The target is a SET domain-containing protein-lysine N-methyltransferase from an unclassified Mesorhizobium.

Target sequence: MMVDRIFDRSNAVYVKNVPGKGRGVFANVPFKIGDLIECAPTWGFDDVAGSLIDNTGLFEYYFVRHRRKREIDHNTGYVVFGFIAIVNHSLNPNAKIIWSDHDSGAWASIVATRDIKVDEEITHHYTNVSAYPPHIKFIE

Starting minibinder: SDRFEGLTPAVRAFLRELIHEVTVPPADLIREAIEELSGEELQQAADWLRENNQAMYELFMKILGEQ

Modelled complex:
């Protein structure tokens, strides 16, 4: 019985609550290194919208692109309309996020960086404040 | 109530990037910020990180001391 699983339209991934961790995105099919897991459209927002969003729960879910890109398009951040926004960070991830730009706007993709088995959680590199790397030793 | 209350736009943009940019290593983002933020703005960023993420504060201060 697949209680508490919500599948995507292609049936390739599912969402499940992980006790003590919140929701996670999991493989429902095997992925090989280099496989596209999802390509999702985004909504870019400016600093006015961002200042409001930063005081909401959406703060935990939006993405930012590197400063040089923001200087060109003036988007402070992006809401990703896909499972990518729910994918957890890991110190040992099995996927990565890639941006692409089209006439239809910015798109975010998540691509396997190693083989992923069915029921394995999909994770990506973390830059979130709560998921930063373990202790960094400072040499004195 | 504002998560970034009292911070300049440049410091806010840096902190948003440090938190939400998932393709660039944090150390590289910090090195860029050190070259572009004022001393007062670097202090604002340091203070915010000390209150909100001790591990990133330590990385920030390490890289700042190398400059």
């Amino acid at each position: 019985m697949m209680v508490d699983r919500i599948f995507d339209r292609s049936n390739a991934v599912y969402v499940k609550n992980v006790p003590g961790k919140g929701r996670g995105v999991f493989a429902n099919v095997p992925f090989k290194i280099g496989d596209l897991i999802e390509c999702a459209p985004t909504w870019g927002f400016d600093d006015v919208a961002g200042s409001l969003i930063d005081n909401t729960g959406l703060f935990e879910y939006y993405f930012v692109r590197h400063r040089r890109k923001r200087e060109i398009d003036h988007n402070t951040g992006y809401v990703v309309f896909g499972f990518i926004a729910i994918v957890n960070h890991s110190l040992n991830p099995n996927a990565k996020i890639i941006w692409s730009d089209h006439d239809s706007g910015a798109w975010a993709s998540i691509v396997a960086t190693r083989d992923i088995k069915v029921d394995e959680e999909i994770t990506h590199h973390y830059t979130n404040v709560s998921a930063y790397p373990p202790h960094i030793k400072f040499i004195e | 109530s504002d998560r970034f209350e009292g911070l300049t736009p440049a410091v806010r943009a840096f902190l948003r990037e440090l938190i939400h940019e998932v393709t660039v290593p944090p150390a590289d983002l910090i090195r860029e910020a050190i070259e572009e933020l004022s001393g007062e703005e670097l202090q604002q960023a340091a203070d915010w990180l000390r209150e909100n993420n001790q591990a990133m504060y330590e990385l920030f201060m390490k890289i700042l001391g190398e400059q």

All structures and binding outcomes here are computed predictions, with no measured affinities behind them.

The first mutant is A13->E/V24->T/M56->L. In the starting binder, A13 grazes target R70, V24 rests on target H66, and M56 lies against target Y132. Predicted binding goes up, and this becomes the working design. E13 still only grazes R70, T24 brushes target H66 and Y126, and L56 has no lasting partner. These contacts do not explain the gain, and no one swap can take the credit.

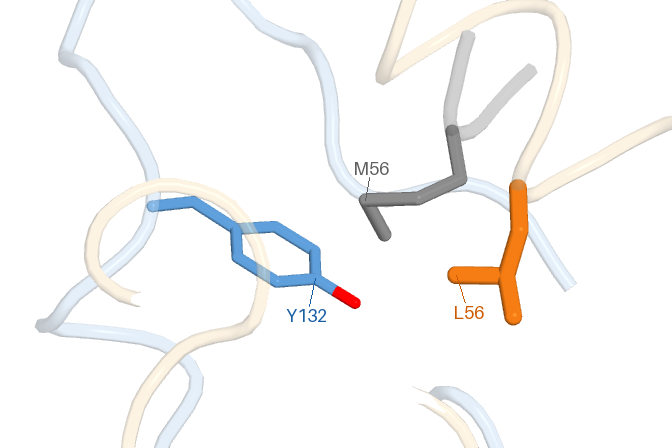
M56->L near target Y132, with the old side chain gray, the new one orange and target residues blue. Throughout, dashed lines are the polar contacts of just the one model drawn; the description keeps to bonds found in a majority of the models.

In R16->K/P26->N, binder R16 starts out salt-bridged to target D47 and D54 and packed against T76, while P26 skims target Y132. This mutant is predicted to bind the target worse and is dropped. The binder shifts, and N26 settles on target T127. K16 keeps D54 and leans on target Y62, but loses D47. Lysine's compact charged tip may be unable to span both aspartates as arginine's broad guanidinium does, though N26 could contribute too.

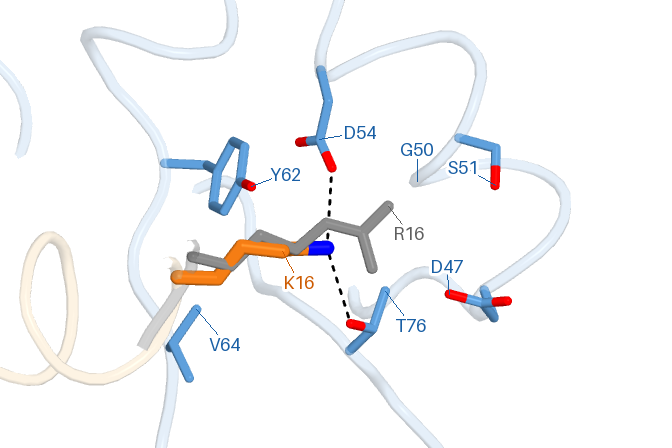
R16->K among target D47, D54, Y62 and T76.

E17->D/H20->L/P26->I again replaces the proline near target Y132. Binder E17 touches target V64 and pairs with R70, while H20 nestles among target F59, Y62, F63 and V64, hydrogen-bonding to the backbone there. The modelled interface binds far worse, and the swaps are discarded. No reliable bound structure emerges. Leucine cannot make histidine's side-chain hydrogen bonds and aspartate has less reach than glutamate, so either might be responsible.

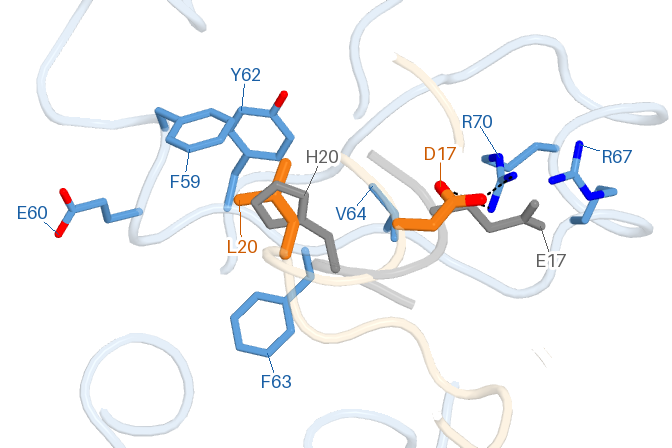
H20->L and E17->D beside target F59, Y62, F63, V64 and R70.

R16->L/I19->M changes the arginine that bridges target D47 and D54, and an isoleucine that sits on target F59. The predicted result is a large loss relative to the working design, which stands. L16 makes only glancing contacts, whereas M19 stays on F59 and adds a backbone hydrogen bond to target H135. The likelier culprit is L16, a greasy side chain facing carboxylates it cannot pair with.

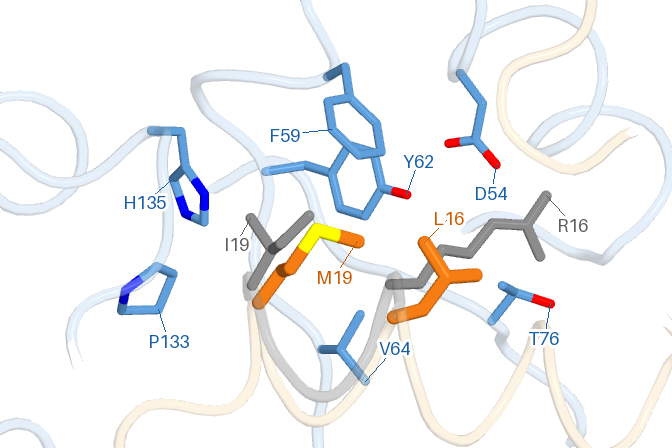
R16->L and I19->M with target D54, F59, Y62 and H135.

With E17->Q/T24->F, the swaps fall on the glutamate touching target V64 and R70 and the threonine brushing target H66 and Y126. The mutant is a weaker predicted hit than the working design and is set aside. Q17 keeps V64 but cannot form the salt bridge. F24 packs against H66, while binder E21 loses its packing on V64 and H66. Lost charge, crowding by the ring, or both may be the cost.

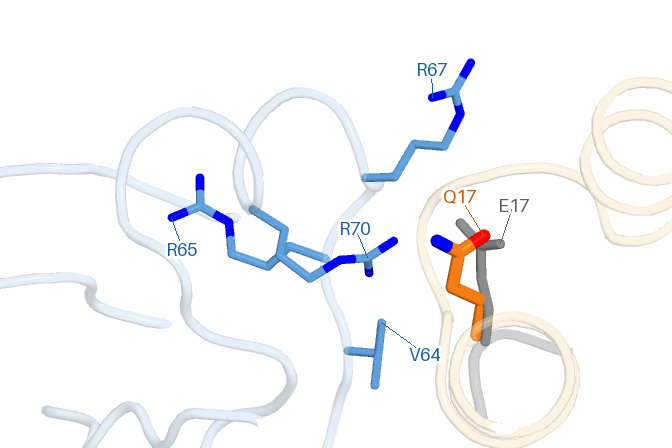
E17->Q near target V64, R67 and R70.

P26->Q alters only the binder proline that skims target Y132. The binder appears to hold the target just as tightly in the prediction, so proline stays. Q26 gains a hydrogen bond to target T127, which may be worth little more than the bonds to water it replaces. This tolerance hints that position 26 was not the main problem in the earlier mutants.

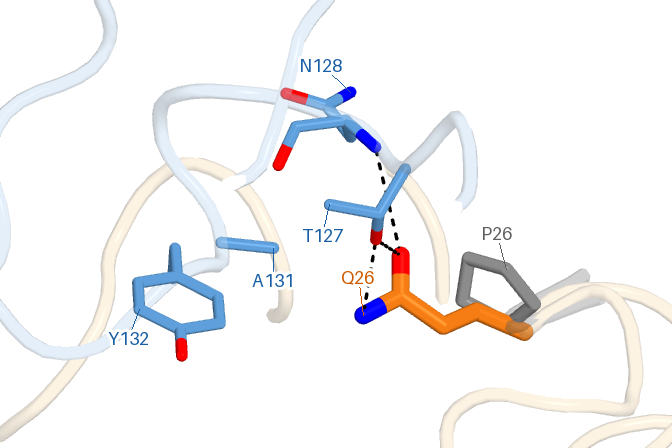
P26->Q beside target T127 and Y132.

E13->D/E36->Q involves binder E13, in slight contact with target R70, and E36, salt-bridged to target R67. Computed binding stays put, and neither swap is kept. D13 forms a salt bridge with R70, while Q36 holds R67 by a hydrogen bond alone. The changes may cancel, or both may matter little.

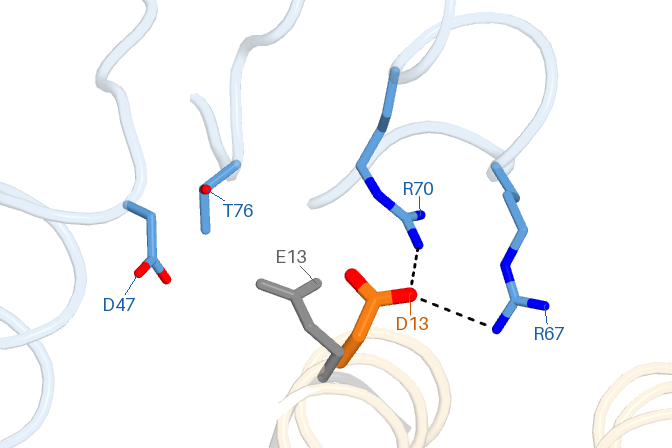
E13->D with target D47, R67, R70 and T76.

In R3->W/R16->Q/E17->R, binder R3 initially lies on target F59 and hydrogen-bonds with D54, N55 and T56. R16 pairs with target D47 and D54, and E17 with target R70. The mutant is predicted to bind far worse and is dropped. It cannot be placed on the target with confidence. Plausibly the charges no longer match, since positive groups leave an acidic patch and another arrives near target arginines, but the bulky tryptophan may also interfere.

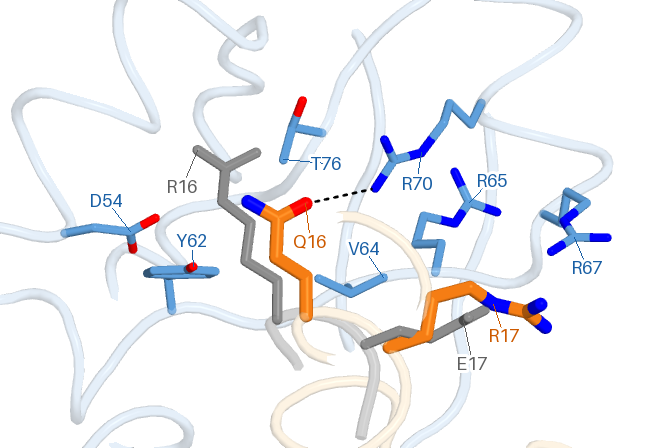
R16->Q and E17->R near target D54, V64, R67 and R70.

E13->Y/A27->S replaces the glutamate grazing target R70 and an alanine with no stable target partner. The interface is predicted to bind worse, so the working design is unchanged. Y13 packs against target D47, and S27 remains out of contact. The ring might disturb the salt bridges around D47, or serine might weaken the binder's second helix; the contacts do not settle it.

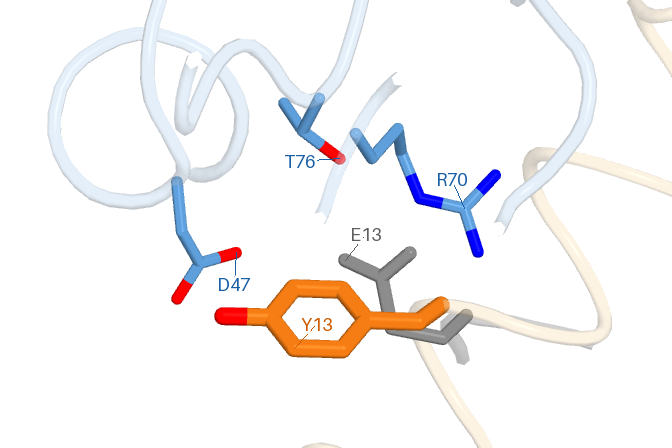
E13->Y among target D47, R70 and T76.

V22->P changes a binder loop residue that rests on target F63, I97 and H124. The prediction is a gain over the working design, and the swap is carried forward. P22 keeps F63 and I97 but leaves H124, while binder R16 trades packing on target T76 for a hydrogen bond. Proline restricts the backbone, so it may hold the loop in its bound shape while still covering the hydrophobic patch.

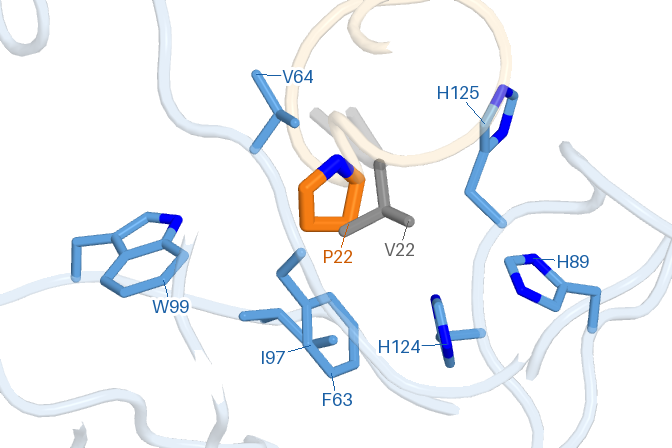
V22->P beside target F63, I97 and H124.

A55->E concerns an alanine in the binder's fourth helix that just reaches target F138. The mutant is a comparable predicted hit, and alanine is retained. E55 merely brushes target I139, suggesting that this position is too peripheral to matter much.

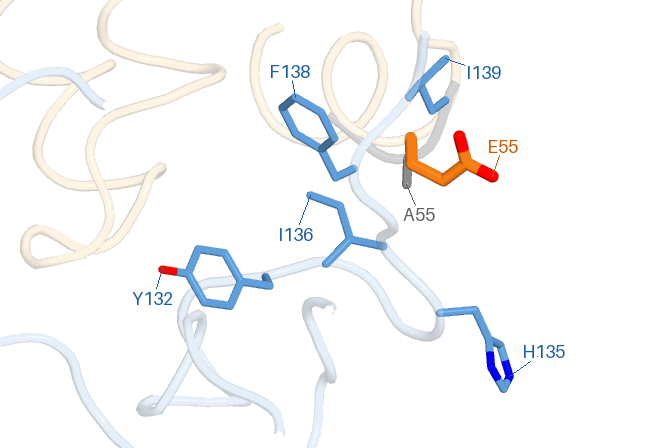
A55->E near target F138 and I139.

In I19->A/H20->Y/L56->N, binder I19 covers target F59, H20 fills the site formed by target F59, Y62, F63 and V64, and L56 has no regular target contact. The binder appears to bind far less tightly in the model, and the swaps are discarded. No dependable bound arrangement is found. Alanine would uncover F59, tyrosine may be too large for the histidine's site, and asparagine could unsettle the binder's fold. Both mutants replacing H20 fare very poorly, though neither isolates it.

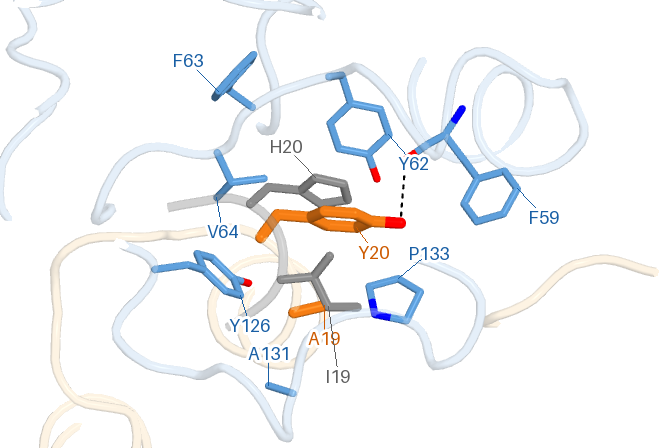
H20->Y and I19->A with target F59, Y62, F63 and V64.

D2->L/R16->L/R31->A combines three binder positions. D2 grazes target N55, R31 has no settled target partner, and R16 now bonds to target S51 and T76 as well as D47 and D54. Predicted binding goes down sharply, and the mutant is dropped. The binder moves: L16 lies on target F59, L2 makes a backbone hydrogen bond to N55, and A31 stays clear. L16 has now accompanied a large loss alongside different swaps, strengthening the inference that arginine's polar network matters.

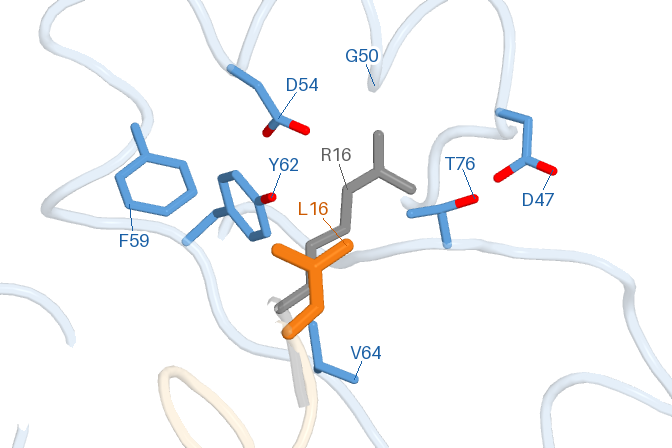
R16->L among target D47, D54, F59 and T76.

P9->A replaces a proline in the binder's first helix that stays off the target. This mutant is expected to bind about equally and is not adopted. A9 also stays off the target, which fits a tolerant position. Contacts appear elsewhere, including binder T24 and E32 with target H66, without any evident benefit.

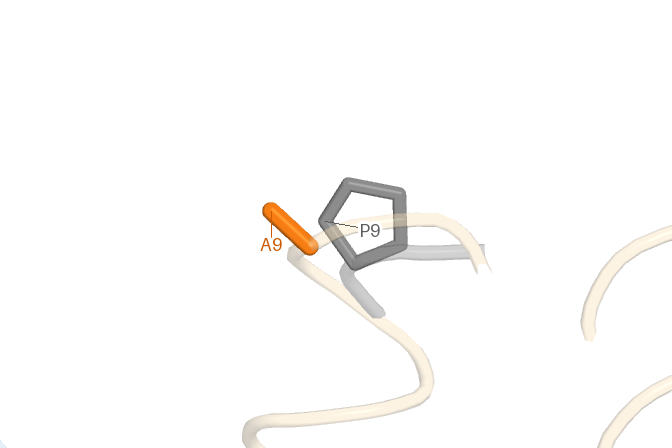
P9->A, with no target residue close enough to draw.

In T23->N/D28->V, binder T23 lightly touches target I97 and W99, and D28 has no persistent target contact. The modelled interface binds better, making this the working design. N23 hydrogen-bonds to the backbone of I97, which may anchor the loop beside P22. V28 stays off the target but could act through the binder's fold, so the credit cannot be divided. Binder R16 gains packing on target G50 and Y62. E13 and E17 are left without salt bridges to target R70, which suggests that pairing is dispensable.

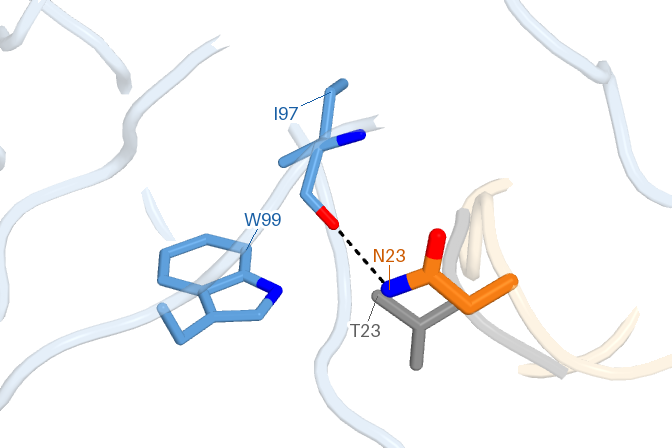
T23->N beside target I97 and W99.

L18->D changes a leucine in the binder's first helix that does not engage the target. The predicted result is a loss relative to the working design, so leucine stays. D18 does not engage the target either; binder E13 regains target R70, and R16 loses its hydrogen bond to target S51. The cause is probably internal, since aspartate is a poor helix former and cannot supply leucine's hydrophobic packing.

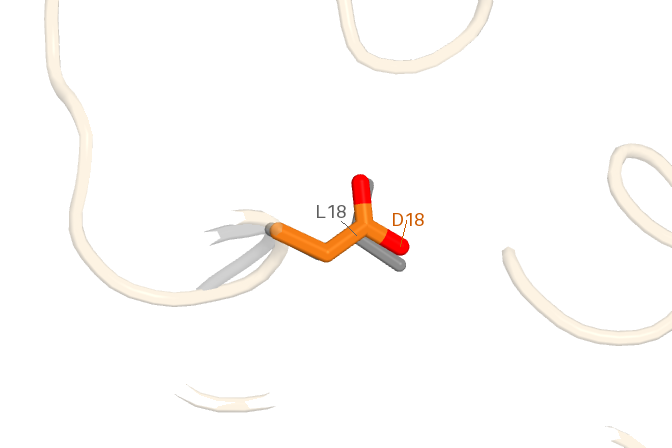
L18->D, with no target residue near enough to show.

The best design overall carries A13->E/V22->P/T23->N/V24->T/D28->V/M56->L. It is predicted to bind far better than the start, with a confidently modelled interface.

Final sequence: SDRFEGLTPAVREFLRELIHEPNTPPAVLIREAIEELSGEELQQAADWLRENNQALYELFMKILGEQ

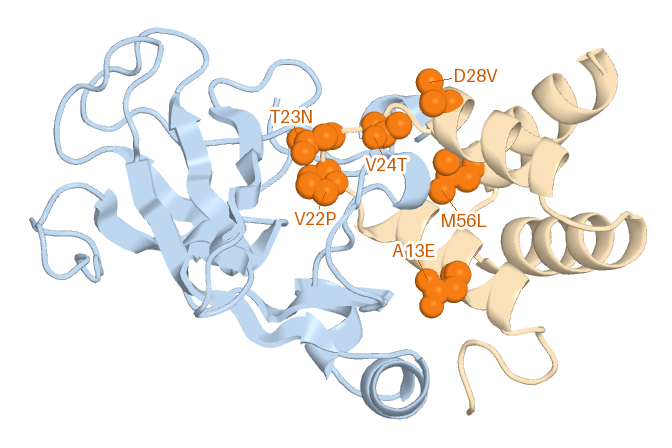
The final complex, with the target pale blue, the binder pale orange and side chains differing from the start shown as orange spheres.

The predictions favor a binder whose first helix presents arginine at 16 to target D47 and D54, supported by R12, and histidine at 20 to target F59, Y62, F63 and V64. Binder R3, F4 and I19 cover F59. In the following loop, they favor proline at 22 against target F63 and I97, the best-supported single gain, and probably asparagine at 23 for the I97 backbone. Glutamates at 17, 32, 35 and 36 complement the target's H66, R67 and R68, although the charge at 36 may be optional.

The same predictions argue against replacing binder R16 or H20, putting large rings at 13 or 24, or removing the charge at 17, though all of this rests on combined swaps. More directly, they disfavor aspartate at 18, where leucine probably supports the fold. The swaps tried alone at 9, 26 and 55 make little predicted difference, even when one adds a hydrogen bond.